Single-residue changes in a minibinder against a Leptospira STAS domain-containing protein

The target, a STAS domain-containing protein from Leptospira, was represented by this sequence: MAKLELQGKQGTVRFDNQLLDGYEKVFDEISDYASRGQFQNLILDLTSTRKITSSGVAKLLTLKNLMDHFGVKLEVMNLHPPLLDVLKKFKVDVMLKIRS

The starting design was an 82-residue minibinder: SYTLKEIKKGLMAVAIKEMLLLVTEDYPDLKKEVEKVDVNDDKSLKKLTKKVLKKIEEEIGEDDFEMLFKLLKTFFNEMAIQ

This is the structural model for those sequences.
């Protein structure tokens, strides 16, 4: 189960399933904390992530824009190369500002 | 003054427009239509999305098209329940 962990003004979420889908509670929690100024940067750790659904992609893109709206720097870490190739097909890597 | 739900709905529409701009890079006339769309007009955004999808369906593989179609449909479905 993924949880939002706060250390100072840094949030971290480690997605624990191989399929990034669902996680509505943690995405809602991120949104709420960001709206209240609780963090300045957010790390999404995709170490365990191997696949993502269309719903998961939509949630990530919405989250990116929401973090930009609240001035929170979003970083995606440990993205598996085959998954990055999938995201690149639709320029999702560009929209998420992924630099690997 | 806007609720978090209203902000999220608006940002989903922005994400749709951003994606449409990126996938129409090689179609200048269609890209100009996307640049003009009002993201607050859900019907116009949906109509334009269908037009873009119809154009690129001929240009990409079936699996890639299905994934793009599902992603855009997901955005519209999520916006409708906000």
């Amino acid at each position: 189960m993924a949880k939002l962990e706060l250390q100072g003004k840094q949030g971290t979420v480690r997605f624990d399933n191989q399929l990034l889908d669902g996680y509505e509670k943690v995405f809602d929690e991120i949104s709420d904390y960001a709206s209240r100024g609780q963090f300045q940067n957010l790390i999404l750790d995709l170490t365990s992530t191997r696949k993502i659904t269309s719903s998961g992609v939509a949630k990530l893109l919405t989250l990116k824009n929401l973090m930009d709206h609240f001035g929170v720097k979003l970083e995606v870490m440990n993205l598996h190369p085959p998954l990055l190739d999938v995201l690149k097909k639709f320029k999702v890597d560009v929209m998420l500002k992924i630099r690997s | 003054s806007y609720t978090l739900k209203e902000i999220k709905k608006g940002l989903m529409a922005v994400a749709i427009k951003e994606m449409l701009l990126l996938v129409t890079e090689d179609y200048p006339d269609l890209k100009k239509e996307v640049e003009k769309v009002d993201v607050n007009d859900d019907k116009s955004l949906k109509k334009l999305t269908k037009k873009v999808l119809k154009k690129i369906e001929e240009e990409i593989g079936e699996d890639d098209f299905e994934m793009l179609f599902k992603l855009l449909k997901t955005f519209f479905n999520e916006m409708a329940i906000q």

The site was a mostly helical surface with an adjoining loop at target Lys89, Phe90 and Lys91. Binder helix 1 ran from target Asp28 and Ser31, across Asn65, Leu66, His69 and Phe70, to Lys91 and Met95. Binder helix 4 covered the target helix from Ser54 to Leu61 and reached Val86, Lys89 and Phe90. All structures and binding outcomes came from prediction, and none was measured. Each trial made one change to the current lead, initially the starting design.

Trial 1. Leu4Phe, in binder helix 1, was predicted to be strongly deleterious. Like the leucine, the phenylalanine lay against target Ser31, Leu66 and Phe70, but binder Lys8 lost both its salt bridge to target Asp28 and its contact with Leu66. The larger ring probably disturbed this neighbor one helical turn away.

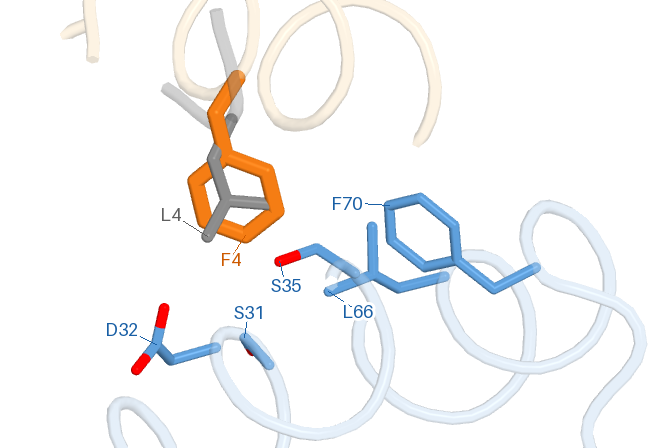
Leu4Phe, with the old side chain in gray, the new one in orange, and target Ser31, Asp32, Ser35, Leu66 and Phe70 in blue. Throughout, dashed lines are the polar contacts of just the one model drawn; the discussion ignores those that don't recur across predictions.

Trial 2. Ala15Gln, in helix 1, greatly reduced predicted binding. The alanine had only grazed target Asn65 and Met95, whereas the glutamine hydrogen-bonded to Asn65 and pressed against Leu61 and Met95. Contacts made by binder Met67 and Thr74 also shifted, suggesting that accommodating the longer side chain altered the seating of helix 4.

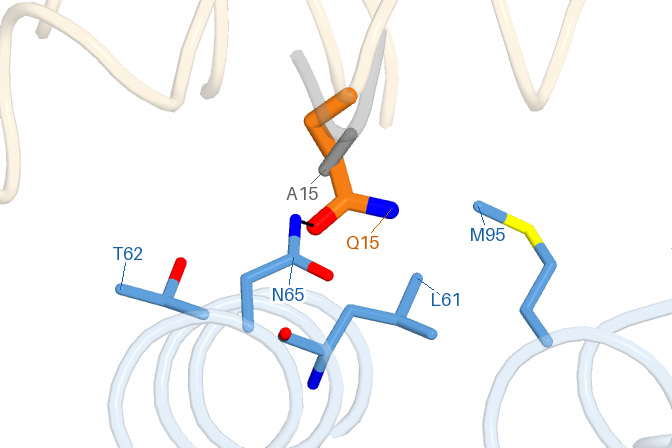
Ala15Gln with target Leu61, Thr62, Asn65 and Met95.

Trial 3. Phe75Arg, in helix 4, was computed to be highly unfavorable. The phenylalanine had covered target Ala58 and Leu61, a nonpolar patch likely to suit a charged group poorly. The variant could not be placed reliably on the target, so the arginine's contacts were unknown.

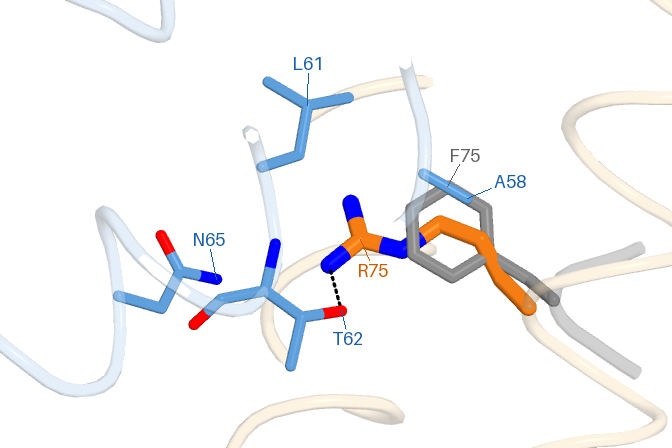
Phe75Arg with target Ala58, Leu61, Thr62 and Asn65.

Trial 4. Glu18Val, in helix 1, was predicted to impair binding severely. The glutamate had hydrogen-bonded to target Asn65, which a valine side chain cannot do, and valine is also less suited to helices. Either could have mattered, but no dependable model of the complex was obtained.

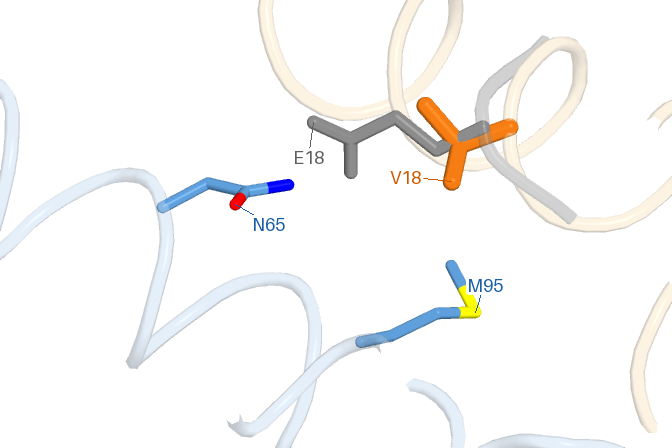
Glu18Val with target Asn65 and Met95.

Trial 5. Lys70Tyr, in helix 4, scored below the current lead. Both residues made only glancing contact with target Ser54, so exchanging a flexible, charged side chain for an aromatic one added no packing. The contacts did not explain the decline.

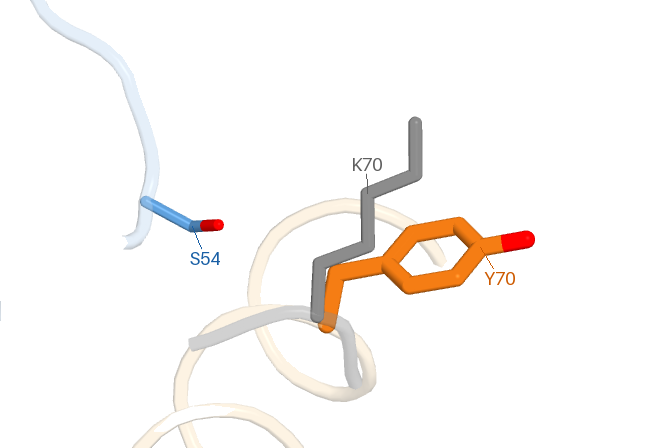
Lys70Tyr with target Ser54.

Trial 6. With Thr74Ile, in helix 4, predicted binding was sharply reduced. The threonine had rested on target Ser55, and the isoleucine extended this contact to Ser54 and Ala58. A small, hydroxyl-bearing residue may have matched the two serines better than a bulkier hydrocarbon did.

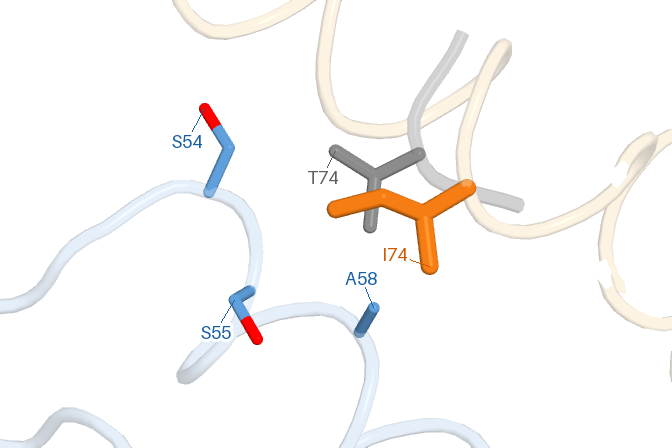
Thr74Ile with target Ser54, Ser55 and Ala58.

Trial 7. Phe75Met, in helix 4, was predicted to be deleterious. The methionine retained the phenylalanine's contacts with target Ala58 and Leu61. Nonpolar character thus appeared to be only part of the requirement, and a flat, rigid ring may have covered this patch better than a flexible chain, although the penalty was smaller than with arginine.

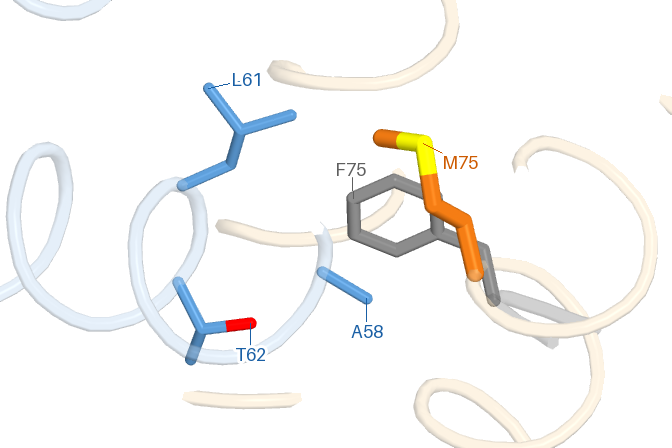
Phe75Met with target Ala58, Leu61 and Thr62.

Trial 8. Met19Trp, in helix 1, scored far below the current lead. The tryptophan preserved the methionine's contact with target Met95 and added a hydrogen bond to the backbone of target Phe90. Fitting the bulky indole beside the loop plausibly cost more than that bond returned.

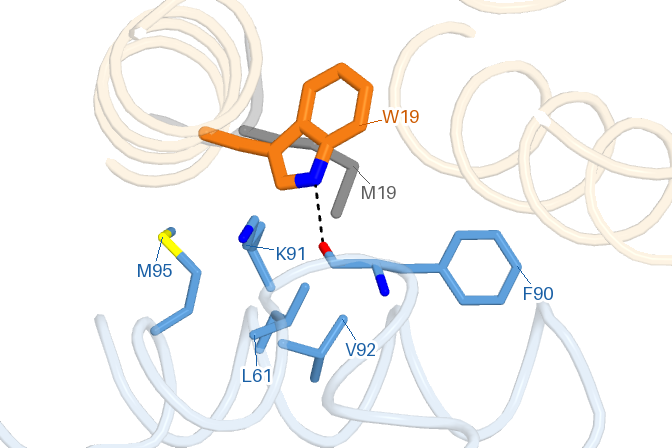
Met19Trp with target Leu61, Phe90, Lys91, Val92 and Met95.

Trial 9. Ile7Arg, in helix 1, was computed to be strongly unfavorable. The isoleucine had leaned on target His69. The arginine kept that contact, hydrogen-bonded to the histidine and reached target Leu66. These gains did not account for the result, though partly burying a charge may have been costly.

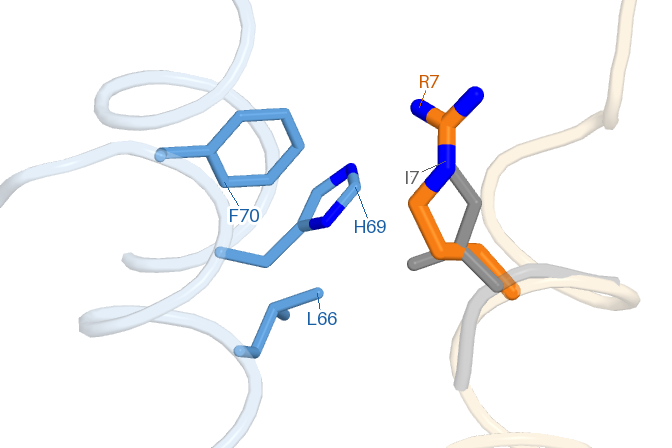
Ile7Arg with target Leu66, His69 and Phe70.

Trial 10. Leu68Val, in helix 4, was predicted to impair binding substantially. Both side chains contacted target Phe90, but binder Met67 no longer reached target Val86. The shorter, beta-branched valine may have fitted the aromatic ring less closely or supported the helix less well.

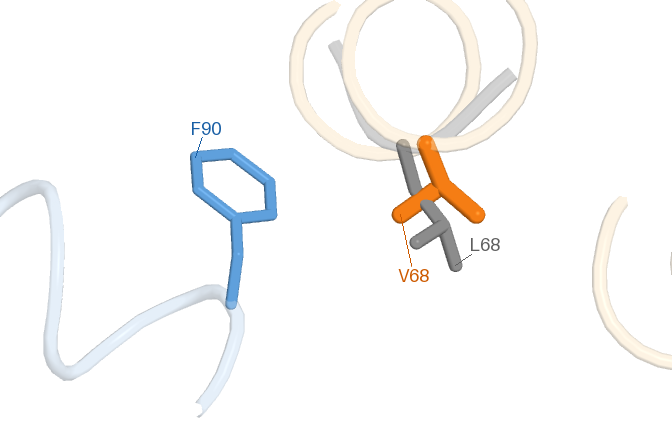
Leu68Val with target Phe90.

Trial 11. Glu18Lys, in helix 1, caused a large reduction in predicted binding. The lysine hydrogen-bonded to target Asn65 as the glutamate had, so that bond alone was insufficient. Together with the valine result, this suggested a preference for negative charge here, although the contacts showed no reason for it.

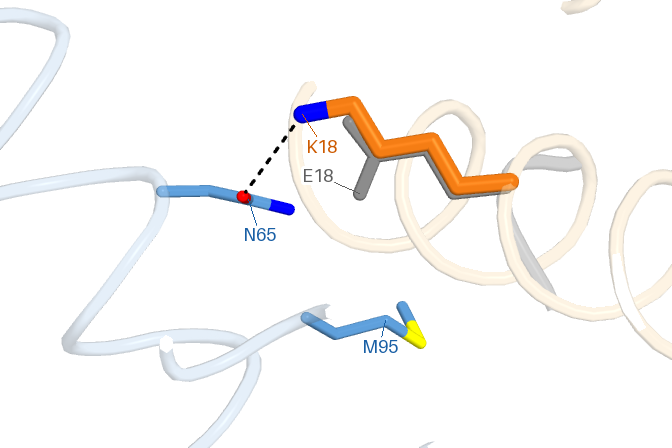
Glu18Lys with target Asn65 and Met95.

Trial 12. Met19Tyr, in helix 1, was predicted to be highly deleterious. The tyrosine stayed against target Met95 and gained a hydrogen bond to the Phe90 backbone. Meanwhile, binder Thr74 gained contact with target Ala58, and binder Met67 lost target Val86. Both aromatic replacements therefore pointed to a space better suited to slender, flexible methionine.

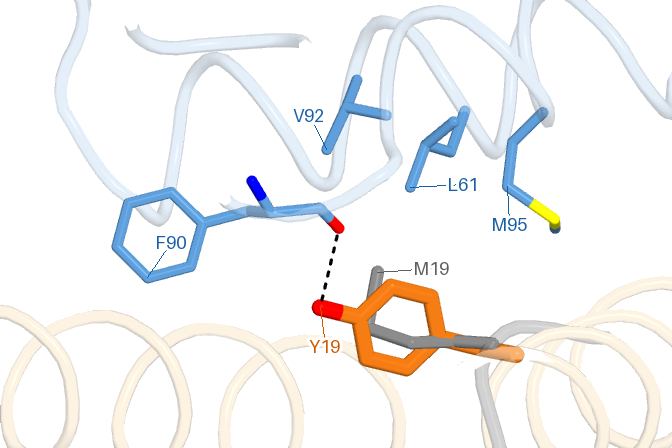
Met19Tyr with target Leu61, Phe90, Val92 and Met95.

Trial 13. Leu4Gln, in helix 1, scored far below the current lead. The leucine's packing against target Ser31, Leu66 and Phe70 gave way to marginal contact with Ser31 and Ser35, and binder Lys8 parted from target Leu66. Taken with the phenylalanine result, this implied that position 4 needed both nonpolar character and moderate size.

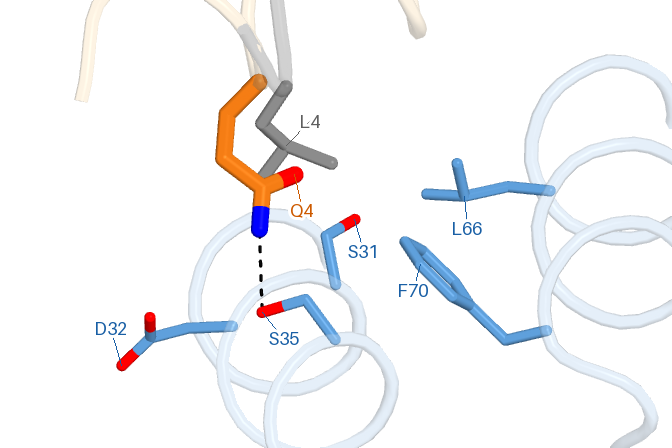
Leu4Gln with target Ser31, Ser35, Leu66 and Phe70.

Trial 14. Leu68Glu, in helix 4, was computed to be very unfavorable. The change put a carboxylate where leucine had met the ring of target Phe90, and the modelled complex was too uncertain to assign new contacts. As with valine, loss of a well-fitted hydrophobic partner for the ring was a plausible cause.

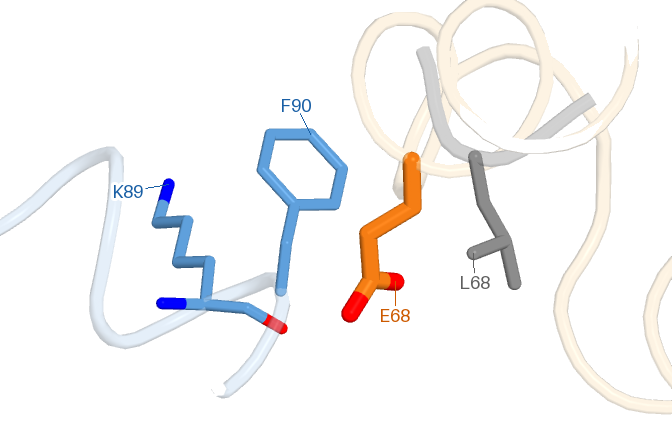
Leu68Glu with target Lys89 and Phe90.

Trial 15. Leu11Phe, in helix 1, greatly reduced predicted binding. The phenylalanine kept the leucine's contacts with target Asn65 and Leu66 and added a backbone hydrogen bond with Asn65. It also reached target His69, which binder Ile7 ceased to touch, suggesting that the ring crowded out its neighbor.

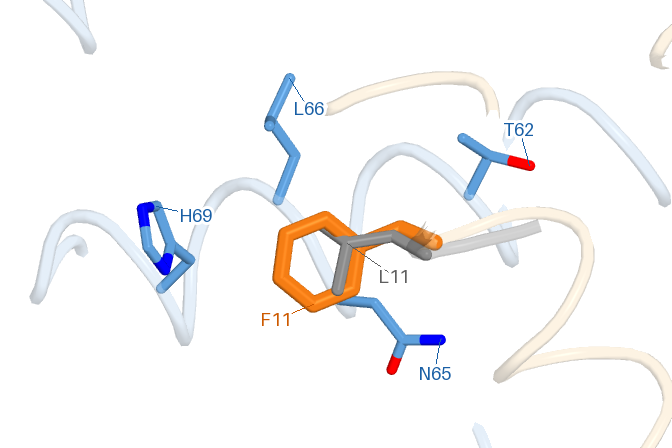
Leu11Phe with target Thr62, Asn65, Leu66 and His69.

Trial 16. Leu11Ala, in helix 1, was predicted to be beneficial, and the variant became the current lead. The alanine still contacted target Asn65 and Leu66 and gained a backbone hydrogen bond with Asn65. Binder Ile7 now reached target Leu66 and Phe70, while binder Leu4 lost target Leu66 and binder Met67 lost target Val86. Because phenylalanine had also formed the hydrogen bond, the likelier explanation was that a small side chain let the helix settle more snugly.

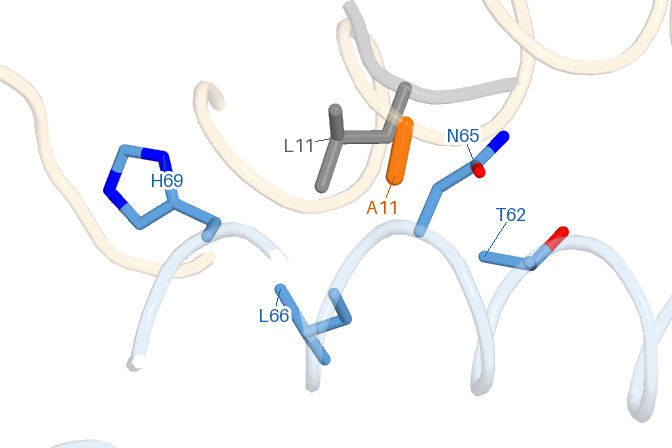
Leu11Ala with target Thr62, Asn65, Leu66 and His69.

Trial 17. Leu22Asn, in helix 1, improved predicted binding and was carried forward with Leu11Ala. The leucine had lain against target Lys91 and Met95. The asparagine kept Lys91, gave up Met95 and hydrogen-bonded to the Phe90 backbone. Binder Glu18 took up contact with target Met95, and binder Met19 and Val23 with target Phe90. The short amide seemed to suit the loop's polar backbone while leaving its neighbors room to pack.

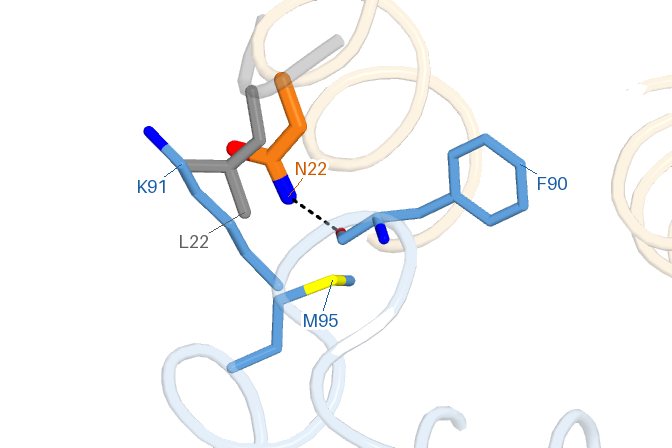
Leu22Asn with target Phe90, Lys91 and Met95.

Trial 18. Met67Phe, in helix 4, was predicted to be neutral and was not retained. The methionine had contacted target Lys89 and Phe90, whereas the phenylalanine met Thr53, Ser54, Val57 and Phe90. Binder Met19 and Leu71 gained target Leu61 and Ser54, respectively, and binder Glu78 formed a salt bridge with target Lys59. Binder Ile60, however, lost target Phe90, and the gains and losses may have roughly cancelled.

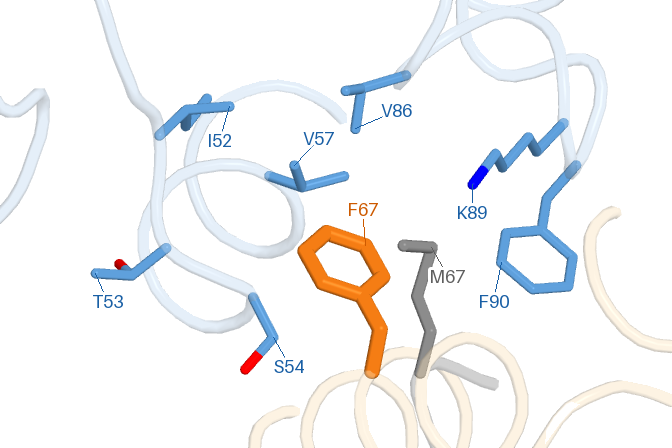
Met67Phe with target Thr53, Ser54, Val57, Lys89 and Phe90.

The best design overall, Leu11Ala/Leu22Asn, scored far above the starting design in predicted binding, and its interface was modelled with confidence. Its sequence was: SYTLKEIKKGAMAVAIKEMLLNVTEDYPDLKKEVEKVDVNDDKSLKKLTKKVLKKIEEEIGEDDFEMLFKLLKTFFNEMAIQ

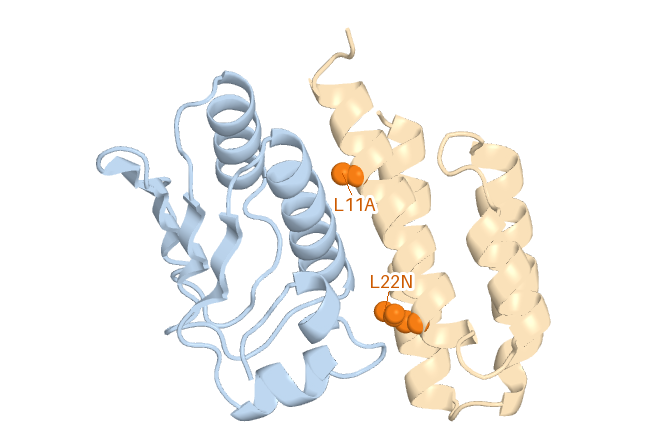
The final complex, with the target in pale blue, the binder in pale orange and the Leu11Ala/Leu22Asn side chains as orange spheres.

Against this target, the predictions favored closely fitted nonpolar side chains on two binder helices. On helix 1, the medium-sized aliphatic residues Leu4 and Ile7 covered the surface around target Leu66, His69 and Phe70, beside a salt bridge from binder Lys8 to target Asp28. Alanine was preferred at binder positions 11 and 15, near target Asn65. Toward the target loop, the preferred binder residues were an acidic Glu18, a flexible Met19 and a short, polar Asn22 able to bond to the backbone.

On helix 4, the predictions favored leucine at position 68 against target Phe90, small polar threonine at 74 beside target Ser55, and an aromatic ring at 75 over target Ala58 and Leu61. Position 67 accepted methionine or phenylalanine. Binder Asp64 paired with target Lys89, and binder Leu71 covered target Val57 and Ala58, but neither was varied.

The changes to avoid, by these predictions, were aromatic bulk at binder positions 4, 11, 19 and 70, charge at 7, 68 and 75, glutamine at 4 and 15, valine or lysine at 18, valine at 68, isoleucine at 74 and methionine at 75. Extra contacts or hydrogen bonds were a poor guide by themselves, and both predicted improvements came from more compact side chains whose neighbors then made new contacts with the target.